# Mutational Analysis of a Nanobody Designed Against RsfS

The target is the ribosomal silencing factor RsfS from Eubacteriales.

Target sequence: MSKISVLEIAAKALNDKKATDLYAVKISDLTIIADYFLLATATSTTHVRALVNAVEEALEKVGIQPHHVEGKATGWILLDYGDTVIHVFTKEAREYYQLERLWNDGEKIDLAKILETAQEAE

Starting nanobody, numbered sequentially rather than by an antibody scheme: QVQLVESGGGLVQAGGSLRLSCAASGSIFSDALLGWYRQAPGKQRELVATIFGSIIRLYADSVKGRFTISRDNAKNTVYLQMNSLKPEDTAVYYCRHKYFSEGRGYDYWGQGTQVTVSS

Predicted starting complex, target first:
């Protein structure tokens, strides 16, 4: 399975469920554990859970299970798919942690292009 | 409420190694953002390494390949293994614990430990 396929599937699932502020960065040059981070913002705790469920369901359809899930829907949940790590935050938690600042040197992934391609294939 | 105590600093010759420890006097949450920062005289404090959750590690370019961050949740301790030290690594090193819980952010810093690398 291509490493970027997990990112693409997760990004589409998040976008379809109306996540905001989607942000992806290639981090393989910055860390030894994961290749990609994908960040998304939810409007509520219920929305955090809906986003997490959507990602898990979409990846399960292609036979992919998370290695590890951390966090609480009240702030932030991390889904570890190995080479791709997905972060779903409430707006308050995202503003508090500001994780994007820690990965400024990473290569930003053009999610608009990924989502445009997925939309056209429908 | 959480107190952070760094240790393991000191004087070392270039090419040497040191292991810094940062012990917390409260619970370290697995979803906390933990990190090491350093500040040389006359310079701004800069990020050296961070560990997020149990699995994600990020390093400044200047230390990548030489430094390793790790954590021991049973001991409420985060470590920085510093290898192949250079004089430009000389600084006061600080640990930081940052987490968000129940609508509130918490941000704790240690007092710092001096690392001096001589040529």
């Amino acid at each position: 399975m291509s490493k970027i396929s997990v990112l693409e599937i997760a990004a589409k699932a998040l976008n379809d469920k109306k996540a905001t502020d989607l942000y992806a960065v290639k981090i393989s040059d910055l860390t030894i554990i994961a290749d990609y981070f994908l960040l998304a913002t939810a409007t509520s705790t219920t929305h955090v859970r809906a986003l997490v469920n959507a990602v898990e369901e979409a990846l399960e359809k292609v036979g992919i299970q998370p290695h590890h899930v951390e966090g609480k829907a009240t702030g932030w949940i991390l889904l570890d798919y190995g080479d791709t790590v997905i972060h779903v935050f409430t707006k308050e938690a995202r503003e508090y942690y500001q994780l994007e600042r820690l990965w400024n040197d990473g290569e930003k992934i053009d999610l608009a292009k990924i989502l445009e391609t997925a939309q056209e294939a429908e | 409420q959480v107190q952070l105590v760094e240790s393991g600093g000191g004087l070392v010759q270039a090419g040497g190694s040191l292991r810094l420890s940062c012990a917390a006097s409260g619970s370290i949450f697995s979803d906390a953002l933990l990190g090491w920062y350093r500040q040389a005289p006359g310079k701004q404090r800069e990020l050296v390494a961070t560990i997020f959750g149990s699995i994600i590690r990020l390093y400044a370019d200047s230390v990548k390949g030489r430094f390793t961050i790790s954590r021991d949740n049973a001991k409420n301790t985060v470590y920085l293994q510093m290898n192949s030290l250079k004089p430009e690594d000389t600084a006061v090193y600080y640990c930081r614990h940052k987490y968000f819980s129940e609508g509130r952010g918490y941000d704790y810093w240690g007092q710092g430990t001096q690392v001096t690398v001589s040529s």

All structures here are computed rather than measured, so every effect on binding is a prediction.

## Step 1. F52I

The starting nanobody is the first template. F52I changes its CDR2 residue Phe52, which lies against the target's Trp76, His87 and Leu99. With this mutation, the design ranks above the template in predicted binding. Ile52 contacts target Trp76 and Leu102, and binder Leu58 now reaches target Ile32. A smaller hydrophobic side chain may let the loop settle more comfortably. F52I is carried forward.

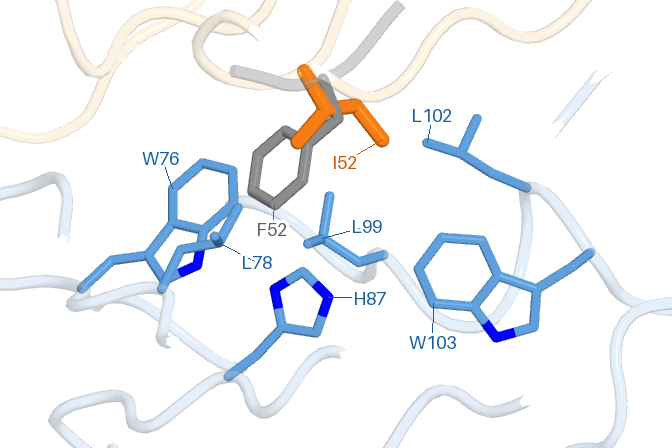
F52I near target Trp76, His87, Leu99 and Leu102, with the old side chain gray, the new one orange and target residues blue. These views use one predicted model apiece and draw its polar contacts as dashes; the description keeps to bonds found in a majority of the models.

## Step 2. K98R and F100L

In CDR3, Lys98 rests on target Tyr96 and hydrogen-bonds to its backbone. Binder Phe100 covers target Glu92, Ala93, Tyr96 and Tyr97, with a backbone hydrogen bond to the last. The double mutant is predicted to underperform the template by a wide margin. No reliable pose emerges, though leucine plausibly covers this helix less well than an aromatic ring.

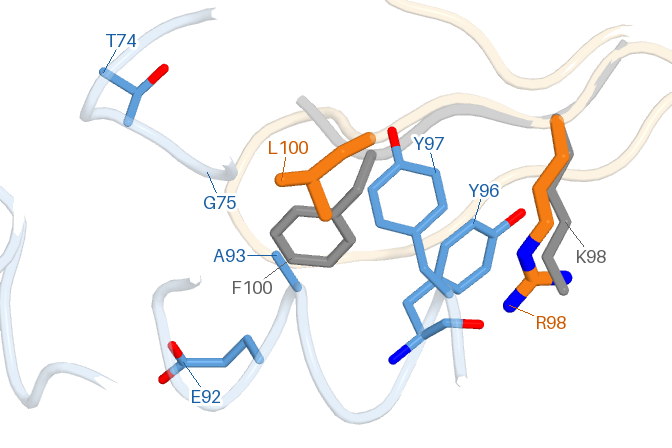
K98R and F100L, laid onto the earlier pose, beside target Glu92, Ala93, Tyr96 and Tyr97.

## Step 3. F100P

F100P alone replaces the binder ring that lies on that helix. The nanobody is predicted to bind far less tightly than the template, and cannot be placed with confidence. Proline removes both the aromatic surface and the backbone NH while restricting the loop, any of which could explain the loss.

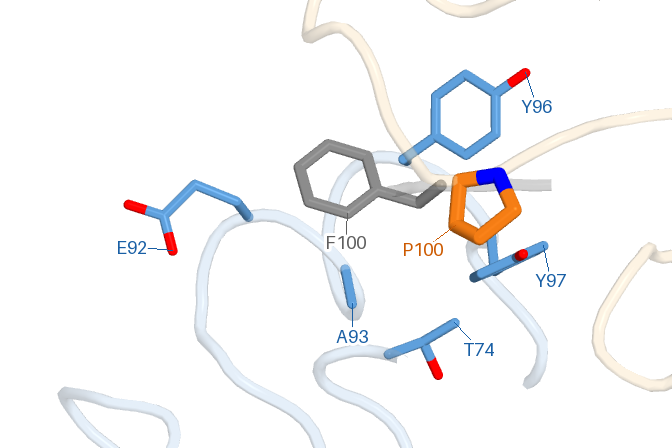
F100P beside target Glu92, Ala93, Tyr96 and Tyr97.

## Step 4. R57I and G105S

Arg57 in CDR2 only grazes target Thr31 and Ile32, as Gly105 in CDR3 does target Tyr96. In short, the prediction for this pair is much worse binding. The pose is uncertain, and such light contacts do not explain the drop. CDR3 may need the flexibility of glycine, but the two effects cannot be separated.

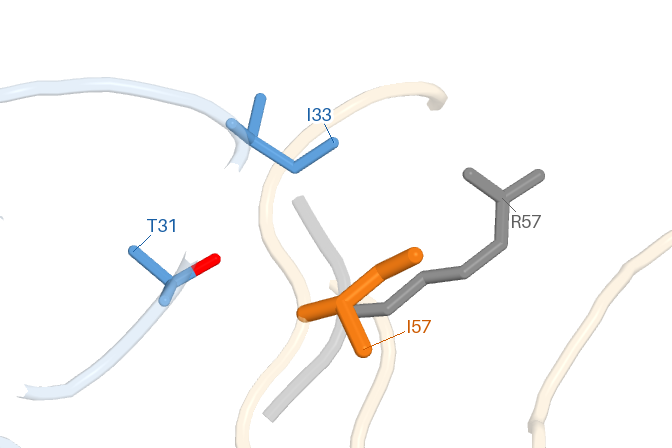
R57I near target Thr31 and Ile33.

## Step 5. I56L

Ile56 in CDR2, which sits against target Phe37, becomes its isomer leucine. The variant is predicted to preserve affinity. Leu56 still meets Phe37, although binder Ile52 loses target Leu102. The position seems to accept either branching pattern at this size, and the template keeps Ile56.

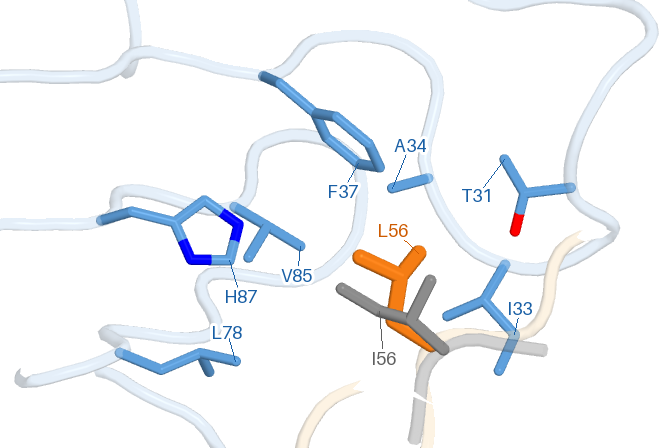
I56L near target Phe37, Leu78 and Val85.

## Step 6. S54K and Y99A

Ser54 in CDR2 forms hydrogen bonds with target Glu70, while Tyr99 in CDR3 brushes target Tyr96 and Tyr97. The computed effect of the two mutations is to weaken binding. Lys54 leans on Glu70 without a salt bridge, and Ala99 makes a backbone hydrogen bond to Tyr96. Binder Ile56 gains target Val85, but the contacts with target Leu102 and Ile32 acquired in step 1 disappear. The lost bonds and packing may together outweigh the gains.

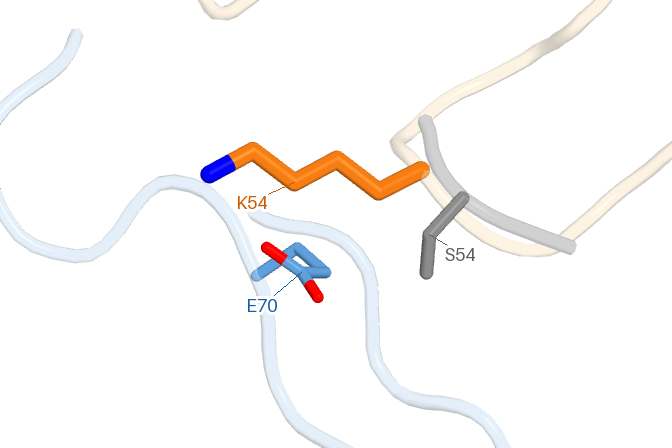
S54K beside target Glu70.

## Step 7. G53Y and S54H

Both CDR2 positions face target Glu70, which Gly53 scarcely reaches and Ser54 hydrogen-bonds. With G53Y and S54H, the design ranks above the template in predicted binding. Tyr53 spreads over target Glu70, Gly71, Trp76 and Leu78 and hydrogen-bonds to the Trp76 backbone, whereas His54 finds no lasting partner. Binder Ile55 gains target His68, and binder Ile52 loses target Leu102. The tyrosine probably fills vacant space, although its effect is not isolated. Both mutations enter the template.

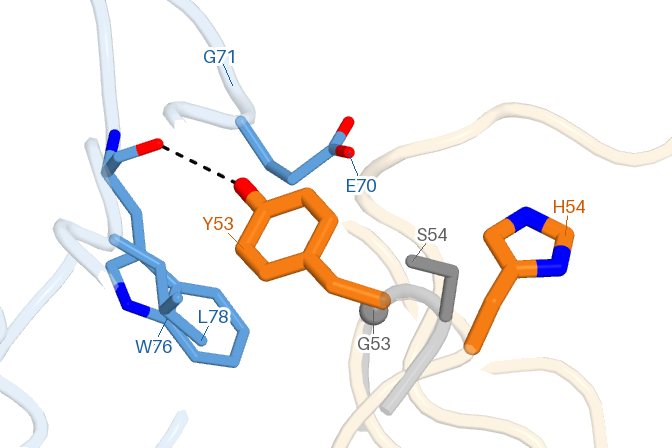
G53Y and S54H near target Glu70, Gly71, Trp76 and Leu78.

## Step 8. I55D and I56V

In CDR2, Ile55 contacts target His68, Leu78 and Asp80, and Ile56 contacts target Phe37. The binder carrying I55D and I56V is expected to fall far short of the template. Asp55 brings a negative charge close to target Asp80, so repulsion and lost hydrophobic packing are likely causes. Val56 retains Phe37 and adds target Leu78 and Val85, but neither these nor new contacts at binder Leu58 and Lys64 appear to compensate.

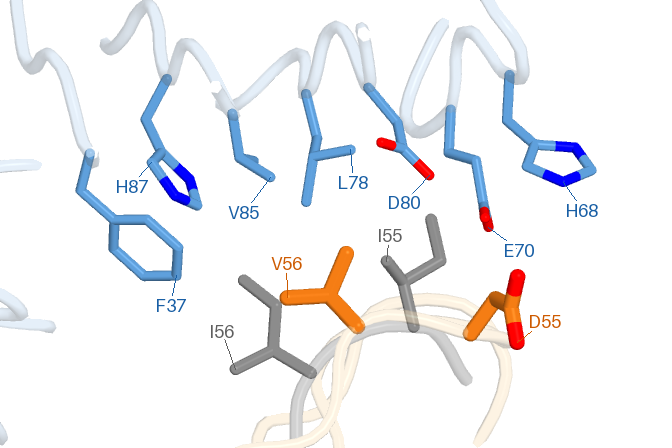
I55D and I56V among target Phe37, His68, Leu78, Asp80 and Val85.

## Step 9. Y99N and G105I

Tyr99 and Gly105 in CDR3 both lightly touch target Tyr96, and Tyr99 also skims target Tyr97. With the two mutations, the nanobody is predicted to bind far less tightly. No dependable pose is found. These residues may matter more for shaping the loop than for direct contact.

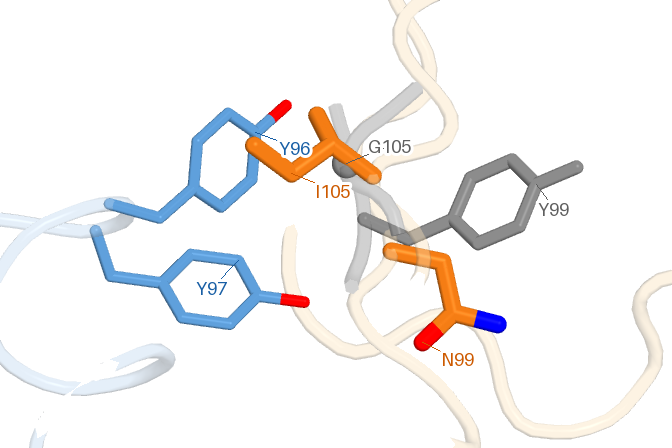
Y99N and G105I near target Tyr96 and Tyr97.

## Step 10. I56G and F100Y

I56G removes the binder side chain resting on target Phe37, and F100Y adds a hydroxyl to the ring beside target Tyr96 and Tyr97. The prediction, in brief, is much worse binding. Tyr100 keeps the phenylalanine's contacts, while Gly56 holds none consistently. Binder His54 gains a hydrogen bond to target Glu70, and binder Ile55 loses target His68. Lost packing at position 56 is the likelier cause, though the hydroxyl may also carry a cost.

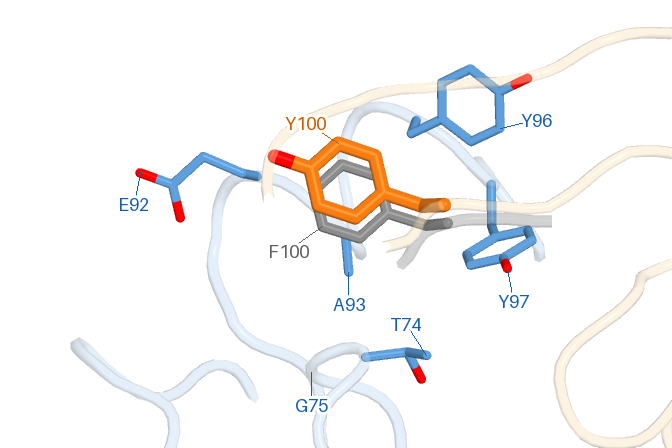
F100Y beside target Glu92, Ala93, Tyr96 and Tyr97.

## Step 11. Y99F and F100L

Binder Tyr99, at the fringe of target Tyr96 and Tyr97, loses its hydroxyl, and Phe100, which lies against both, becomes leucine. The variant is predicted to be strongly affinity-lowering and has no well-defined pose. It shares F100L with step 2, which suggests that the ring matters, although neither step tests leucine alone.

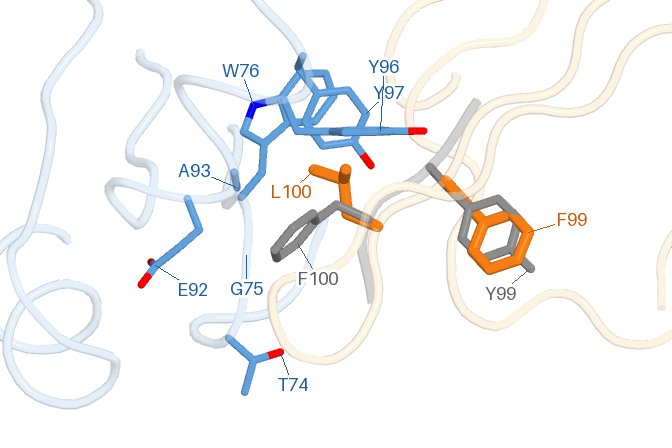
Y99F and F100L, laid onto the earlier pose, near target Glu92, Ala93, Tyr96 and Tyr97.

## Step 12. L33I

Leu33 in CDR1 contacts target Tyr97, Leu99 and Leu102. What L33I does to modeled binding is weaken it. Ile33 keeps Tyr97 and Leu99 but exchanges Leu102 for target Trp76. Branching nearer the backbone may fit less well here, though the contacts give no clear explanation.

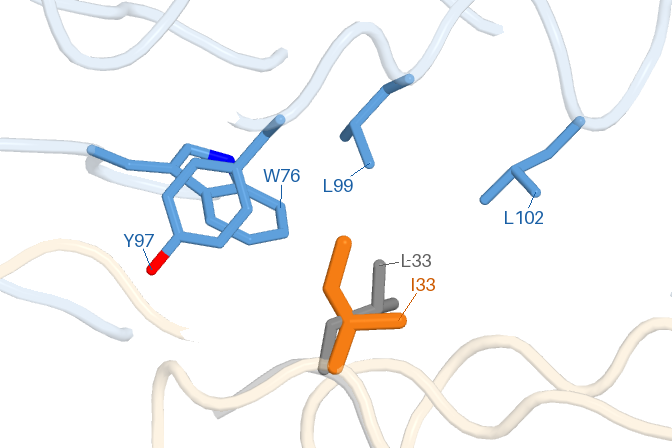
L33I among target Trp76, Tyr97, Leu99 and Leu102.

## Step 13. K98V and F100W

K98V shortens the binder side chain bonded to the backbone of target Tyr96, and F100W enlarges the ring on the same helix. With both, the design ranks far below the template in predicted binding. Its placement is unresolved. Valine cannot supply a side-chain hydrogen bond, and tryptophan may be too bulky.

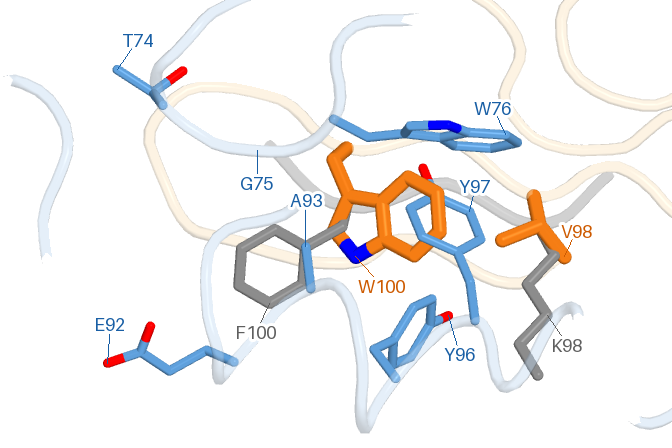
K98V and F100W, laid onto the earlier pose, near target Glu92, Ala93, Tyr96 and Tyr97.

## Step 14. Y53V and G105L

Binder Tyr53 covers target Glu70, Gly71, Trp76 and Leu78, while binder Gly105 hardly meets target Tyr96. The double mutant is predicted to bind far worse than the template and yields no trustworthy pose. Valine lacks the reach of tyrosine, but earlier variants without Gly105 fare similarly, so either mutation could be responsible.

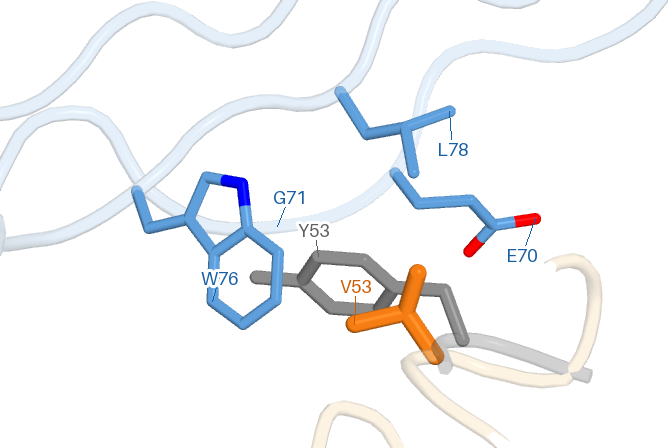
Y53V, laid onto the earlier pose, near target Glu70, Gly71, Trp76 and Leu78.

## Step 15. R57I and K98R

Binder Arg57 makes only glancing contact with target Thr31 and Ile32, and binder Lys98 rests on and hydrogen-bonds to target Tyr96. With R57I and K98R, the nanobody is predicted to bind far more tightly. Ile57 lies against target Phe37 and Trp103, with a backbone hydrogen bond to the latter. Arg98 keeps the lysine's interactions and adds target Tyr97.

Elsewhere, binder His54 engages target His68 and Asp80, and binder Ile55 reaches target Phe37. Binder Asp31 and Tyr53 lose hydrogen bonds to target Tyr97 and Trp76, respectively, and binder Leu33 leaves target Leu99. Isoleucine probably suits the aromatic patch better than a charged residue, while arginine offers the tyrosines a broad, flat group. Both mutations enter the template, and the losses in steps 2 and 4 now point toward their earlier partners, F100L and G105S, although the template has changed since.

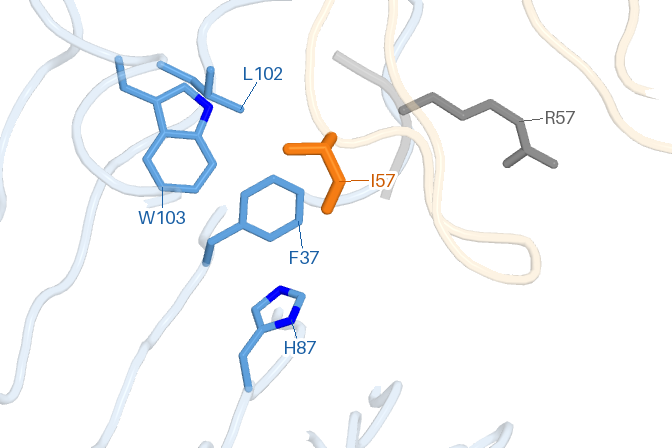
R57I, with the old binder laid onto the new pose, near target Phe37, His87, Leu102 and Trp103.

## Step 16. L33P and F100R

Binder Leu33 now touches target Trp76 and Tyr97, and binder Phe100 still covers target Glu92, Ala93, Tyr96 and Tyr97. In short, much worse binding is expected from this pair. No convincing complex is obtained. Both mutations remove hydrophobic surface, and proline may also distort the backbone.

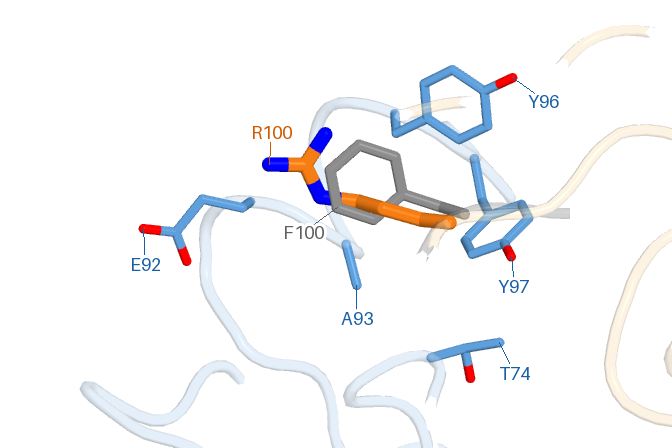
F100R beside target Glu92, Ala93, Tyr96 and Tyr97.

## Step 17. R98L and Y106S

In CDR3, Arg98 contacts target Tyr96 and Tyr97 and hydrogen-bonds to the Tyr96 backbone, while binder Tyr106 makes a backbone hydrogen bond to Tyr96. The variant is computed to lower affinity greatly. Leu98 keeps the packing without the hydrogen bond, and Ser106 retains its backbone bond. The pose shifts, creating some contacts but undoing those that binder His54 and Ile55 gain in step 15. The bond from position 98 may help orient the nanobody, though losing the Tyr106 ring could also contribute.

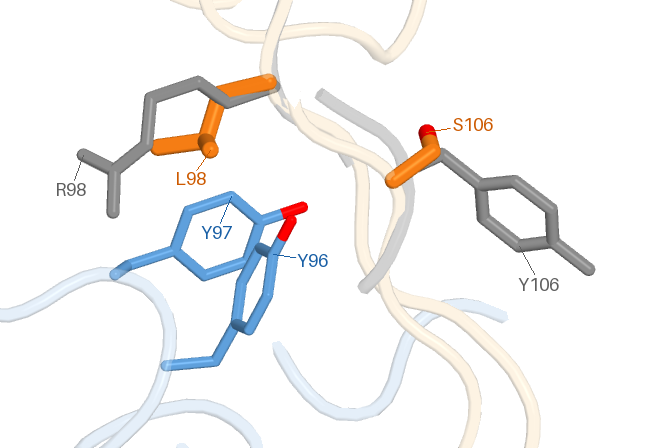
R98L and Y106S beside target Tyr96 and Tyr97.

## Step 18. Y53R

Binder Tyr53 now rests on target Glu70 and Gly71 and hydrogen-bonds to the Gly71 backbone. The predicted effect of Y53R is to weaken binding greatly. Arg53 forms a salt bridge with Glu70 but loses both interactions with Gly71. This single mutation suggests that the fit of the tyrosine is worth more here than a complementary charge.

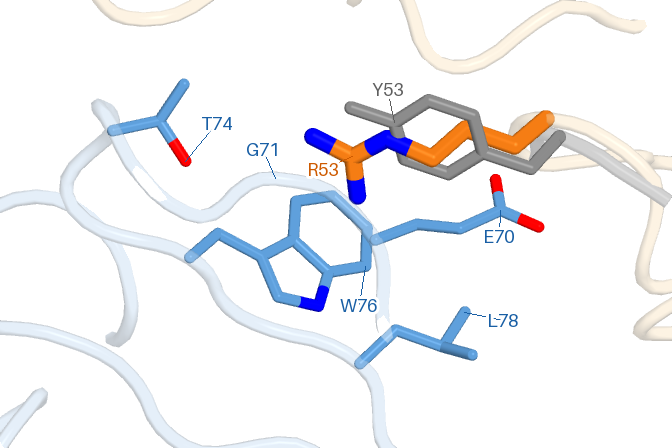
Y53R near target Glu70, Gly71 and Trp76.

## The Final Design and What the Target Favors

The best design is that of step 15, carrying F52I, G53Y, S54H, R57I and K98R. It is predicted to bind far better than the starting nanobody, and its interface is modeled with confidence.

Final sequence: QVQLVESGGGLVQAGGSLRLSCAASGSIFSDALLGWYRQAPGKQRELVATIIYHIIILYADSVKGRFTISRDNAKNTVYLQMNSLKPEDTAVYYCRHRYFSEGRGYDYWGQGTQVTVSS

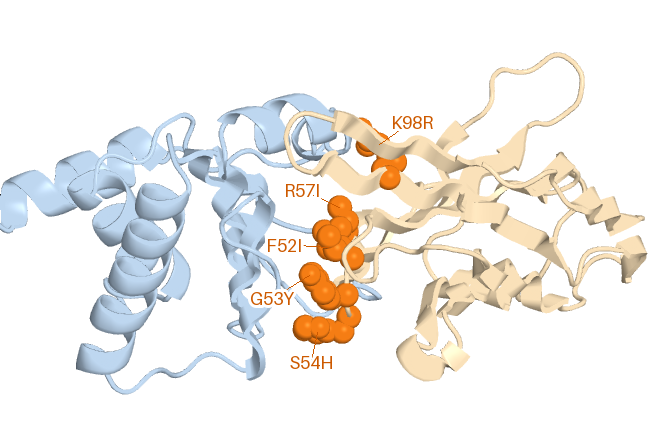
The whole final complex, with the target pale blue, the binder pale orange and side chains that differ from the start as orange spheres.

The predictions favor a largely hydrophobic CDR2. Binder Ile52 meets target Trp76, as does Leu33 of CDR1, where leucine is preferred to isoleucine. Aliphatic side chains at binder positions 55 to 58 cover target Ile32, Phe37, Leu78, Val85, Leu102 and Trp103, with leucine also tolerated at 56. At the polar edge, binder Tyr53 fits target Glu70 and Gly71, and binder His54 meets target His68 and Asp80.

In CDR3, the target helix bearing Tyr96 and Tyr97 appears to favor phenylalanine at binder position 100 and a long hydrogen-bond donor, arginine or lysine, at 98. Binder Tyr99 and Gly105 are best retained despite their slight contacts, although that evidence comes entirely from paired mutations. The predictions argue against replacing the binder's Phe100, removing its side chain at 56, placing a negative charge at 55 beside target Asp80, or trading its Tyr53 for a salt bridge.